Designing an antibody Fv against ribosomal protein uL23

The target is bacterial large ribosomal subunit protein uL23: MMTAQEIIIRPIITEKSNMAVAEGKYTFEVAKEASKTEVKKAVEQLFNVKVVSVNTVSMPGKQKRMGVHTGKTPDWKKAIVKIDTNPSEETYLQKGGKSTTTNKKYNTEIADFNPQV

The starting Fv and first template, numbered sequentially along each chain: VH: EVQLVESGGGLVQPGGSLRLSCAASGFTFSLYDMNWVRQAPGKGLEWVGEIEPYANKYTTHYAESVKGRFTISRDDSKNSLYLQMNSLKTEDTAVYYCAREVMIELPGDKLVYIIDPWGQGTTVTVSS VL: DIVMTQTPLSLSVTPGQPASISCKSSQSLVSENYGNQLNWVLQKPGQSPQRLIYEASNRFSGVPDRFSGSGSGTDFTLKISRVEAEDVGVYYCMQLYSFLTFGQGTKLEIK

All structures and binding outcomes here are computed predictions, not measurements.

1. What does heavy-chain T28N do in CDR-H1? Result: The mutant ranks about the same, so the template stays. Threonine hydrogen-bonds to target D112 through both backbone and side chain, while asparagine keeps only the backbone bond. Light-chain S61 gains a backbone bond with target V117, possibly offsetting the loss.

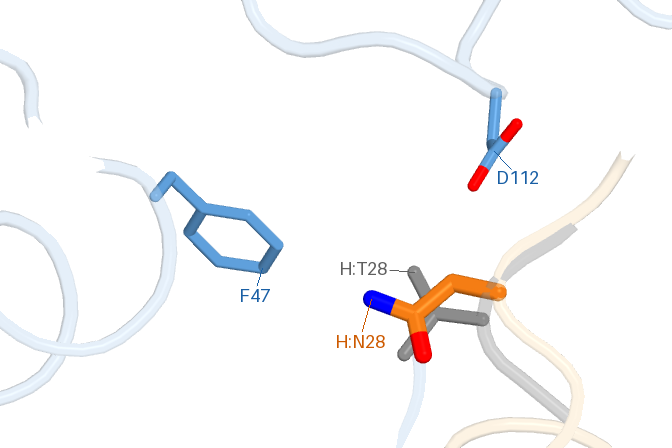
Heavy-chain T28N, with the old side chain gray, the new one orange and target F47 and D112 blue. These views use one predicted model apiece and draw its polar contacts as dashes; the text counts only contacts that most of the models share.

2. Does the longer acid of heavy-chain D33E, in CDR-H1, make a difference? Result: The ranking is essentially unchanged, and the swap is dropped. Both acids form a salt bridge with target R10, which suggests that this pairing tolerates either length.

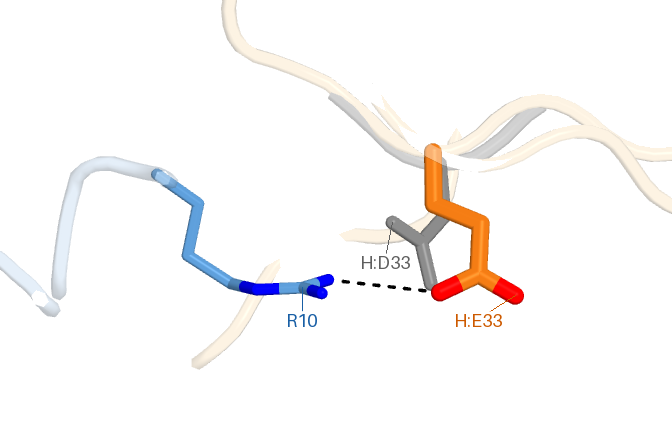
Heavy-chain D33E beside target R10.

3. How does an aromatic ring fare in CDR-H3, with heavy-chain I114F? Result: It ranks worse, and isoleucine stays. Phenylalanine rests against target V117, which isoleucine only grazes, and heavy-chain P107 gains contact with target E15. However, heavy-chain V102 loses target I13, so fitting the ring may disturb the loop.

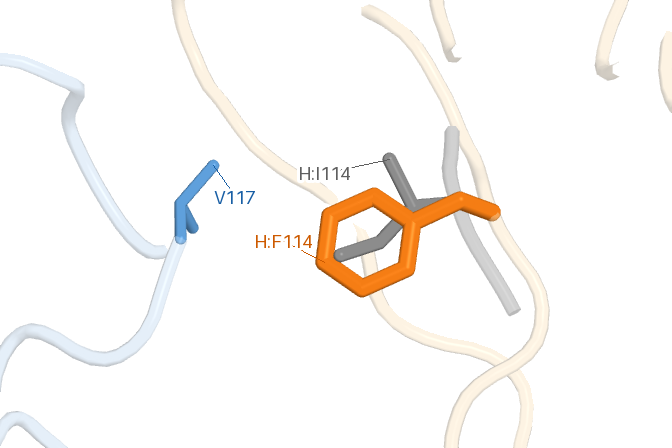
Heavy-chain I114F beside target V117.

4. What if heavy-chain D116L replaces a CDR-H3 acid with leucine? Result: This mutant ranks better and becomes the template. Aspartate has no lasting target contact, whereas leucine brushes target P115 and Q116. Light-chain S61 gains a backbone bond with target V117, while light-chain R51 loses its bond to the target Q116 backbone. Removing the charge may help the target's C-terminal tail settle.

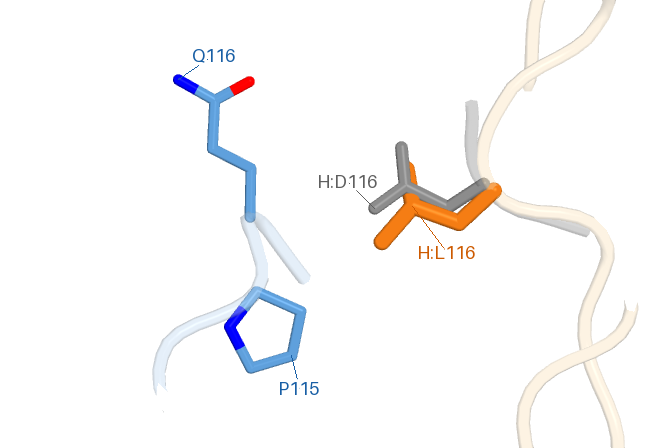
Heavy-chain D116L with target P115 and Q116.

5. What comes of combining heavy-chain D33A with light-chain E32I/L96D/Y97I? Result: The combination ranks far worse and is discarded. Alanine gives up the salt bridge to target R10. In CDR-L3, light-chain positions 96 and 97 lose their backbone bonds to target K62, and the tyrosine's packing against target K62 and Q63 disappears. New contacts, including light-chain I32 against target Q63, evidently cannot compensate, though no single swap can be blamed.

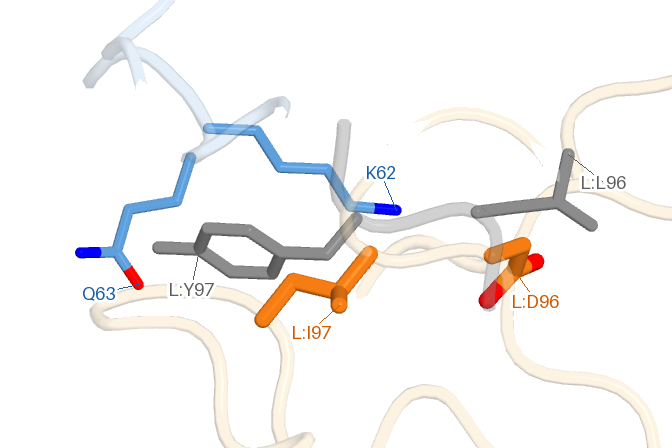
Light-chain L96D/Y97I with target K62 and Q63.

6. How does an acid in CDR-L3, light-chain S98D, compare? Result: It ranks better, giving a new template. Serine's hydrogen bond to the target R65 backbone is replaced by aspartate lying against target K64, and light-chain L96 loses its backbone bond to target K62. A negative charge probably suits this basic stretch enough to outweigh those losses.

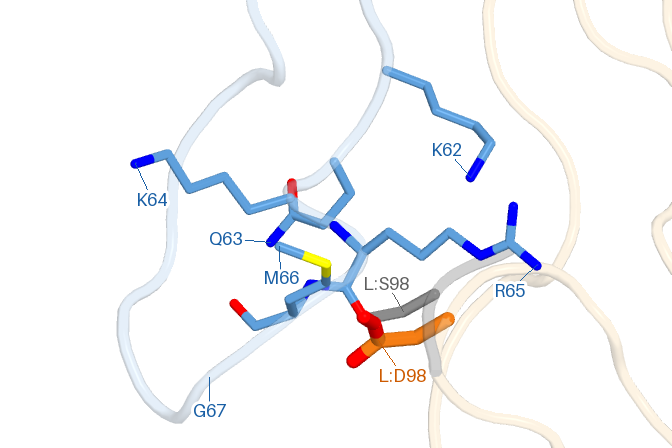
Light-chain S98D alongside target K62 through G67.

7. What happens with heavy-chain E105M in CDR-H3? Result: The mutant ranks roughly level, leaving the template as it is. Methionine keeps the backbone bond with target I13 and meets target T27, but loses the salt bridge to target K78 and the backbone bond with target E15. Light-chain N58 also loses its bond to that glutamate. New packing may balance the lost polar contacts.

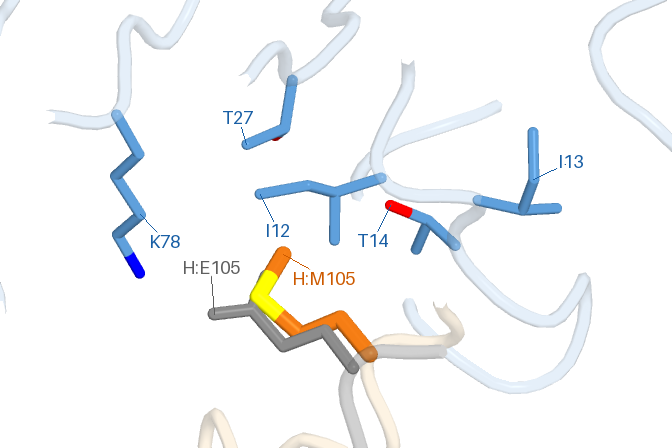
Heavy-chain E105M with target I12, I13, T14, T27 and K78.

8. Where does heavy-chain N56Y/M103W/E105M with light-chain G35A land? Result: It ranks better, and all four swaps enter the template. In CDR-H2, asparagine only skims target I9 and R10, while tyrosine lies against both and hydrogen-bonds to target E29. In CDR-H3, tryptophan keeps the contacts with target I12 and I13 and spreads onto target R10, E29 and W76. Heavy-chain M105 touches target I12 and retains the backbone pairing, while heavy-chain D109 forms a salt bridge with target K78. Light-chain position 35 makes no stable contact before or after. The aromatics plausibly cover the target's strands more fully, but their individual contributions are not separated here.

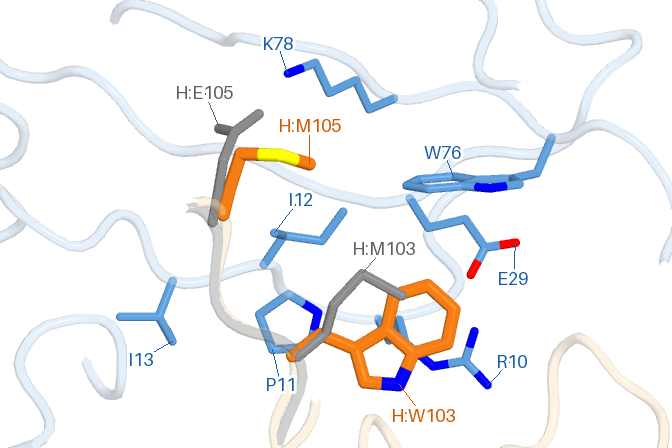
Heavy-chain M103W/E105M with target residues including R10, I12, E29, W76 and K78.

9. What is the effect of light-chain Y97L in CDR-L3? Result: The mutant ranks far worse, so tyrosine is kept. Tyrosine lies along target K62, Q63 and K64 and hydrogen-bonds to the first two, whereas leucine holds none of them. The template's salt bridge between light-chain D98 and target K64 also goes, suggesting that the tyrosine helps position this whole stretch.

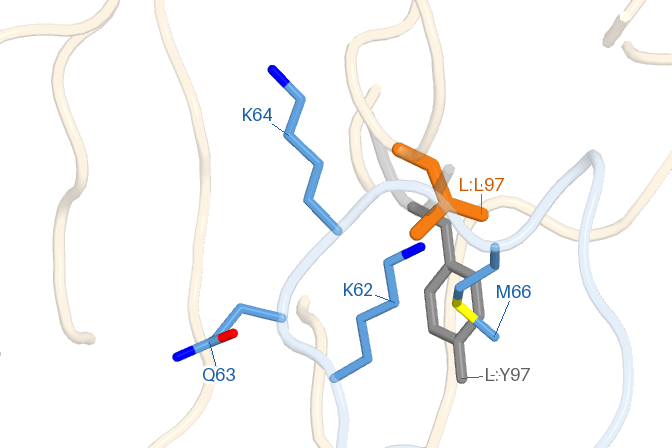
Light-chain Y97L with target K62, Q63, K64 and M66.

10. How about heavy-chain E52R together with light-chain N33Y/Y97L/D98S? Result: This set ranks far worse, and none of it is kept. In CDR-H2, a glutamate without stable target contact becomes an arginine close to target R10, where repulsion is likely. Light-chain Y33 contacts target P60 as asparagine does, but light-chain L97 and S98 make only glancing contacts, without the hydrogen bonds or salt bridge. Light-chain Y97L alone causes a large drop, so the cost of the others is unclear.

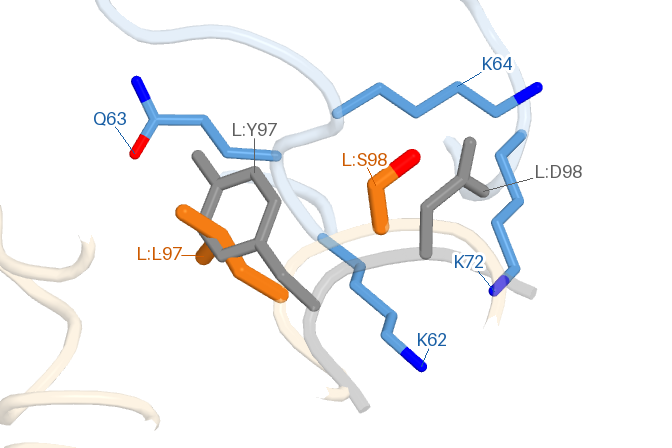
Light-chain Y97L/D98S with target K62, Q63, K64 and K72.

11. Does a smaller CDR-H2 side chain, heavy-chain Y56V, change things? Result: The two rank about equally, and the template keeps tyrosine. Valine still meets target I9 but loses target R10 and E29, including the hydrogen bond. Those extra tyrosine contacts therefore seem dispensable in this template.

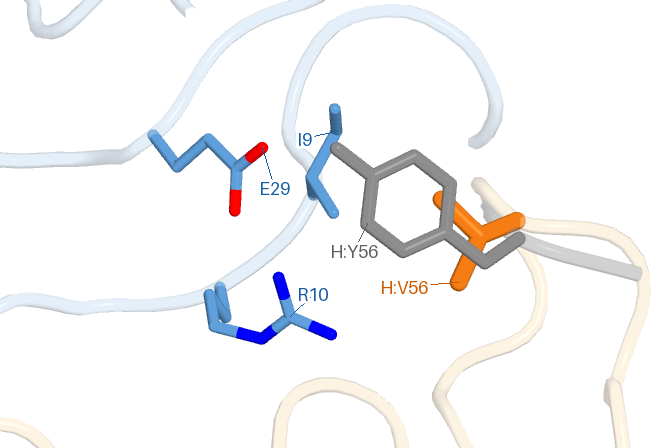
Heavy-chain Y56V with target I9, R10 and E29.

12. What follows from heavy-chain T28Q/Y113K plus light-chain Y34S/F60V? Result: The mutant ranks far worse and is set aside. In CDR-L1, serine loses all of tyrosine's contacts with target P60, G61, K62 and W76. In CDR-L2, valine scarcely reaches target V117, where phenylalanine rests. Heavy-chain Q28 adds contacts with target L46 and F47, and heavy-chain K113 meets target M66 instead of grazing target K62. The binding pose also shifts, making individual effects hard to assign.

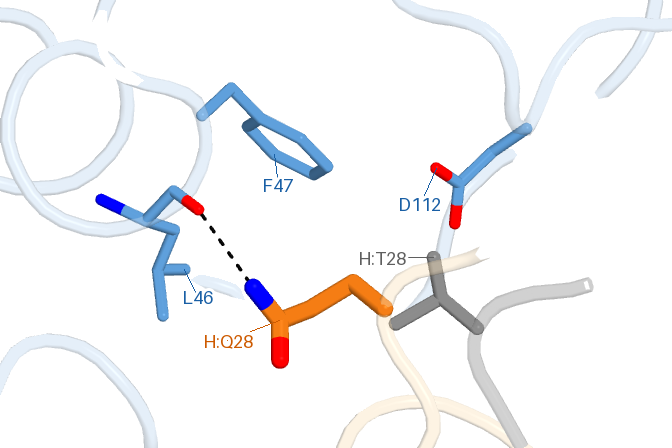
Heavy-chain T28Q with target L46, F47 and D112.

13. How does heavy-chain T28N/L31F/A55G/W103H, spanning all three heavy-chain loops, perform? Result: Its rank is much the same, and the template stands. Asparagine loses the bonds to target D112, and glycine has little contact left with target E6 and I9. Histidine keeps target R10 and the backbone bond with target I13, but not tryptophan's wider coverage. Phenylalanine adds target I8 and L46 to leucine's contacts with target P11 and F47, so gains and losses may cancel.

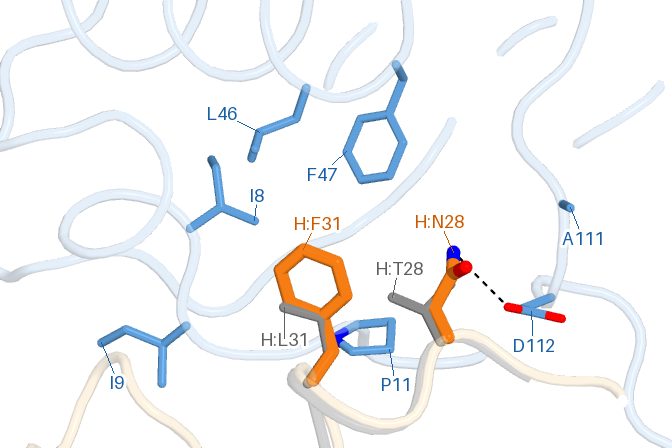
Heavy-chain T28N/L31F with target residues including I8, P11, L46, F47 and D112.

14. What does light-chain Y34F, which removes a hydroxyl in CDR-L1, do? Result: It ranks far worse, and tyrosine remains. The ring still sits against target G61 and K62, but the hydrogen bonds to target W76 and the target P60 backbone are gone. Heavy-chain W103 also loses target W76, and light-chain Q27 and Y97 lose packing against target R65 and Q63, respectively. The hydroxyl appears to anchor the surrounding contacts.

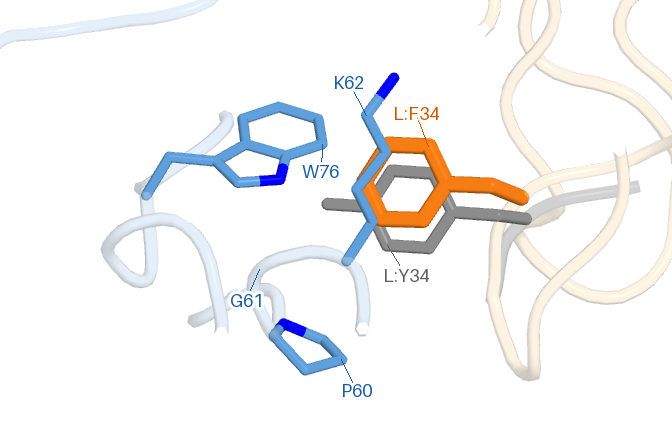
Light-chain Y34F with target P60, G61, K62 and W76.

15. How does light-chain D98Y fare in CDR-L3? Result: Tyrosine ranks worse, so aspartate stays. The new residue touches and hydrogen-bonds to target K64 but cannot form a salt bridge. Since serine also ranks below aspartate, negative charge is the likely advantage.

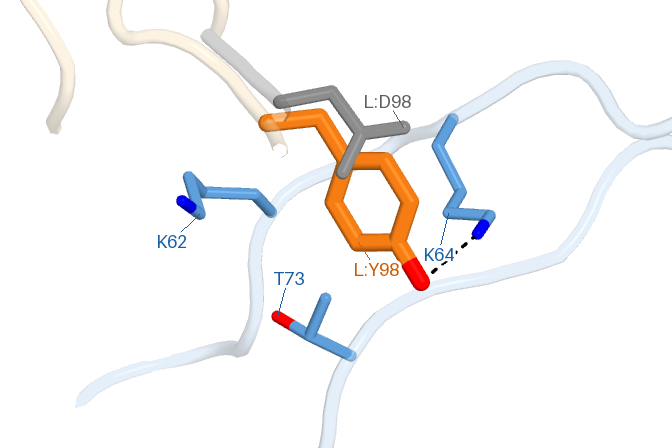
Light-chain D98Y with target K62, K64 and T73.

The best design carries heavy-chain N56Y/M103W/E105M/D116L and light-chain G35A/S98D. It ranks far better than the start, and its interface is predicted with confidence.

Its sequence: VH: EVQLVESGGGLVQPGGSLRLSCAASGFTFSLYDMNWVRQAPGKGLEWVGEIEPYAYKYTTHYAESVKGRFTISRDDSKNSLYLQMNSLKTEDTAVYYCAREVWIMLPGDKLVYIILPWGQGTTVTVSS VL: DIVMTQTPLSLSVTPGQPASISCKSSQSLVSENYANQLNWVLQKPGQSPQRLIYEASNRFSGVPDRFSGSGSGTDFTLKISRVEAEDVGVYYCMQLYDFLTFGQGTKLEIK

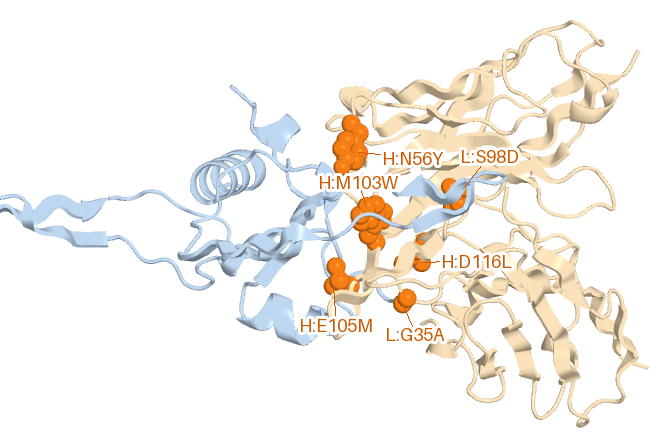
The final complex, with the target pale blue, the Fv pale orange and side chains that differ from the start as orange spheres.

The predictions favor a light chain that holds target P60 through R65. Light-chain position 34 needs tyrosine with its hydroxyl, position 97 prefers tyrosine to an aliphatic side chain, and position 98 does best with an acid facing target K64.

On the heavy chain, they favor backbone pairing from positions 103 and 105 to target I13 and E15, either acid at 33 opposite target R10, and leucine over aspartate at 116 near the target's tail. Heavy-chain Y56 and W103 belong to a favorable combination, although valine is tolerated at 56, as is histidine at 103 alongside other swaps.

For predicted binding, avoid replacing light-chain Y34 or Y97, neutralizing light-chain D98, or putting phenylalanine at heavy-chain 114. A positive charge beside target R10 is also suspect, though it is tested only in combination.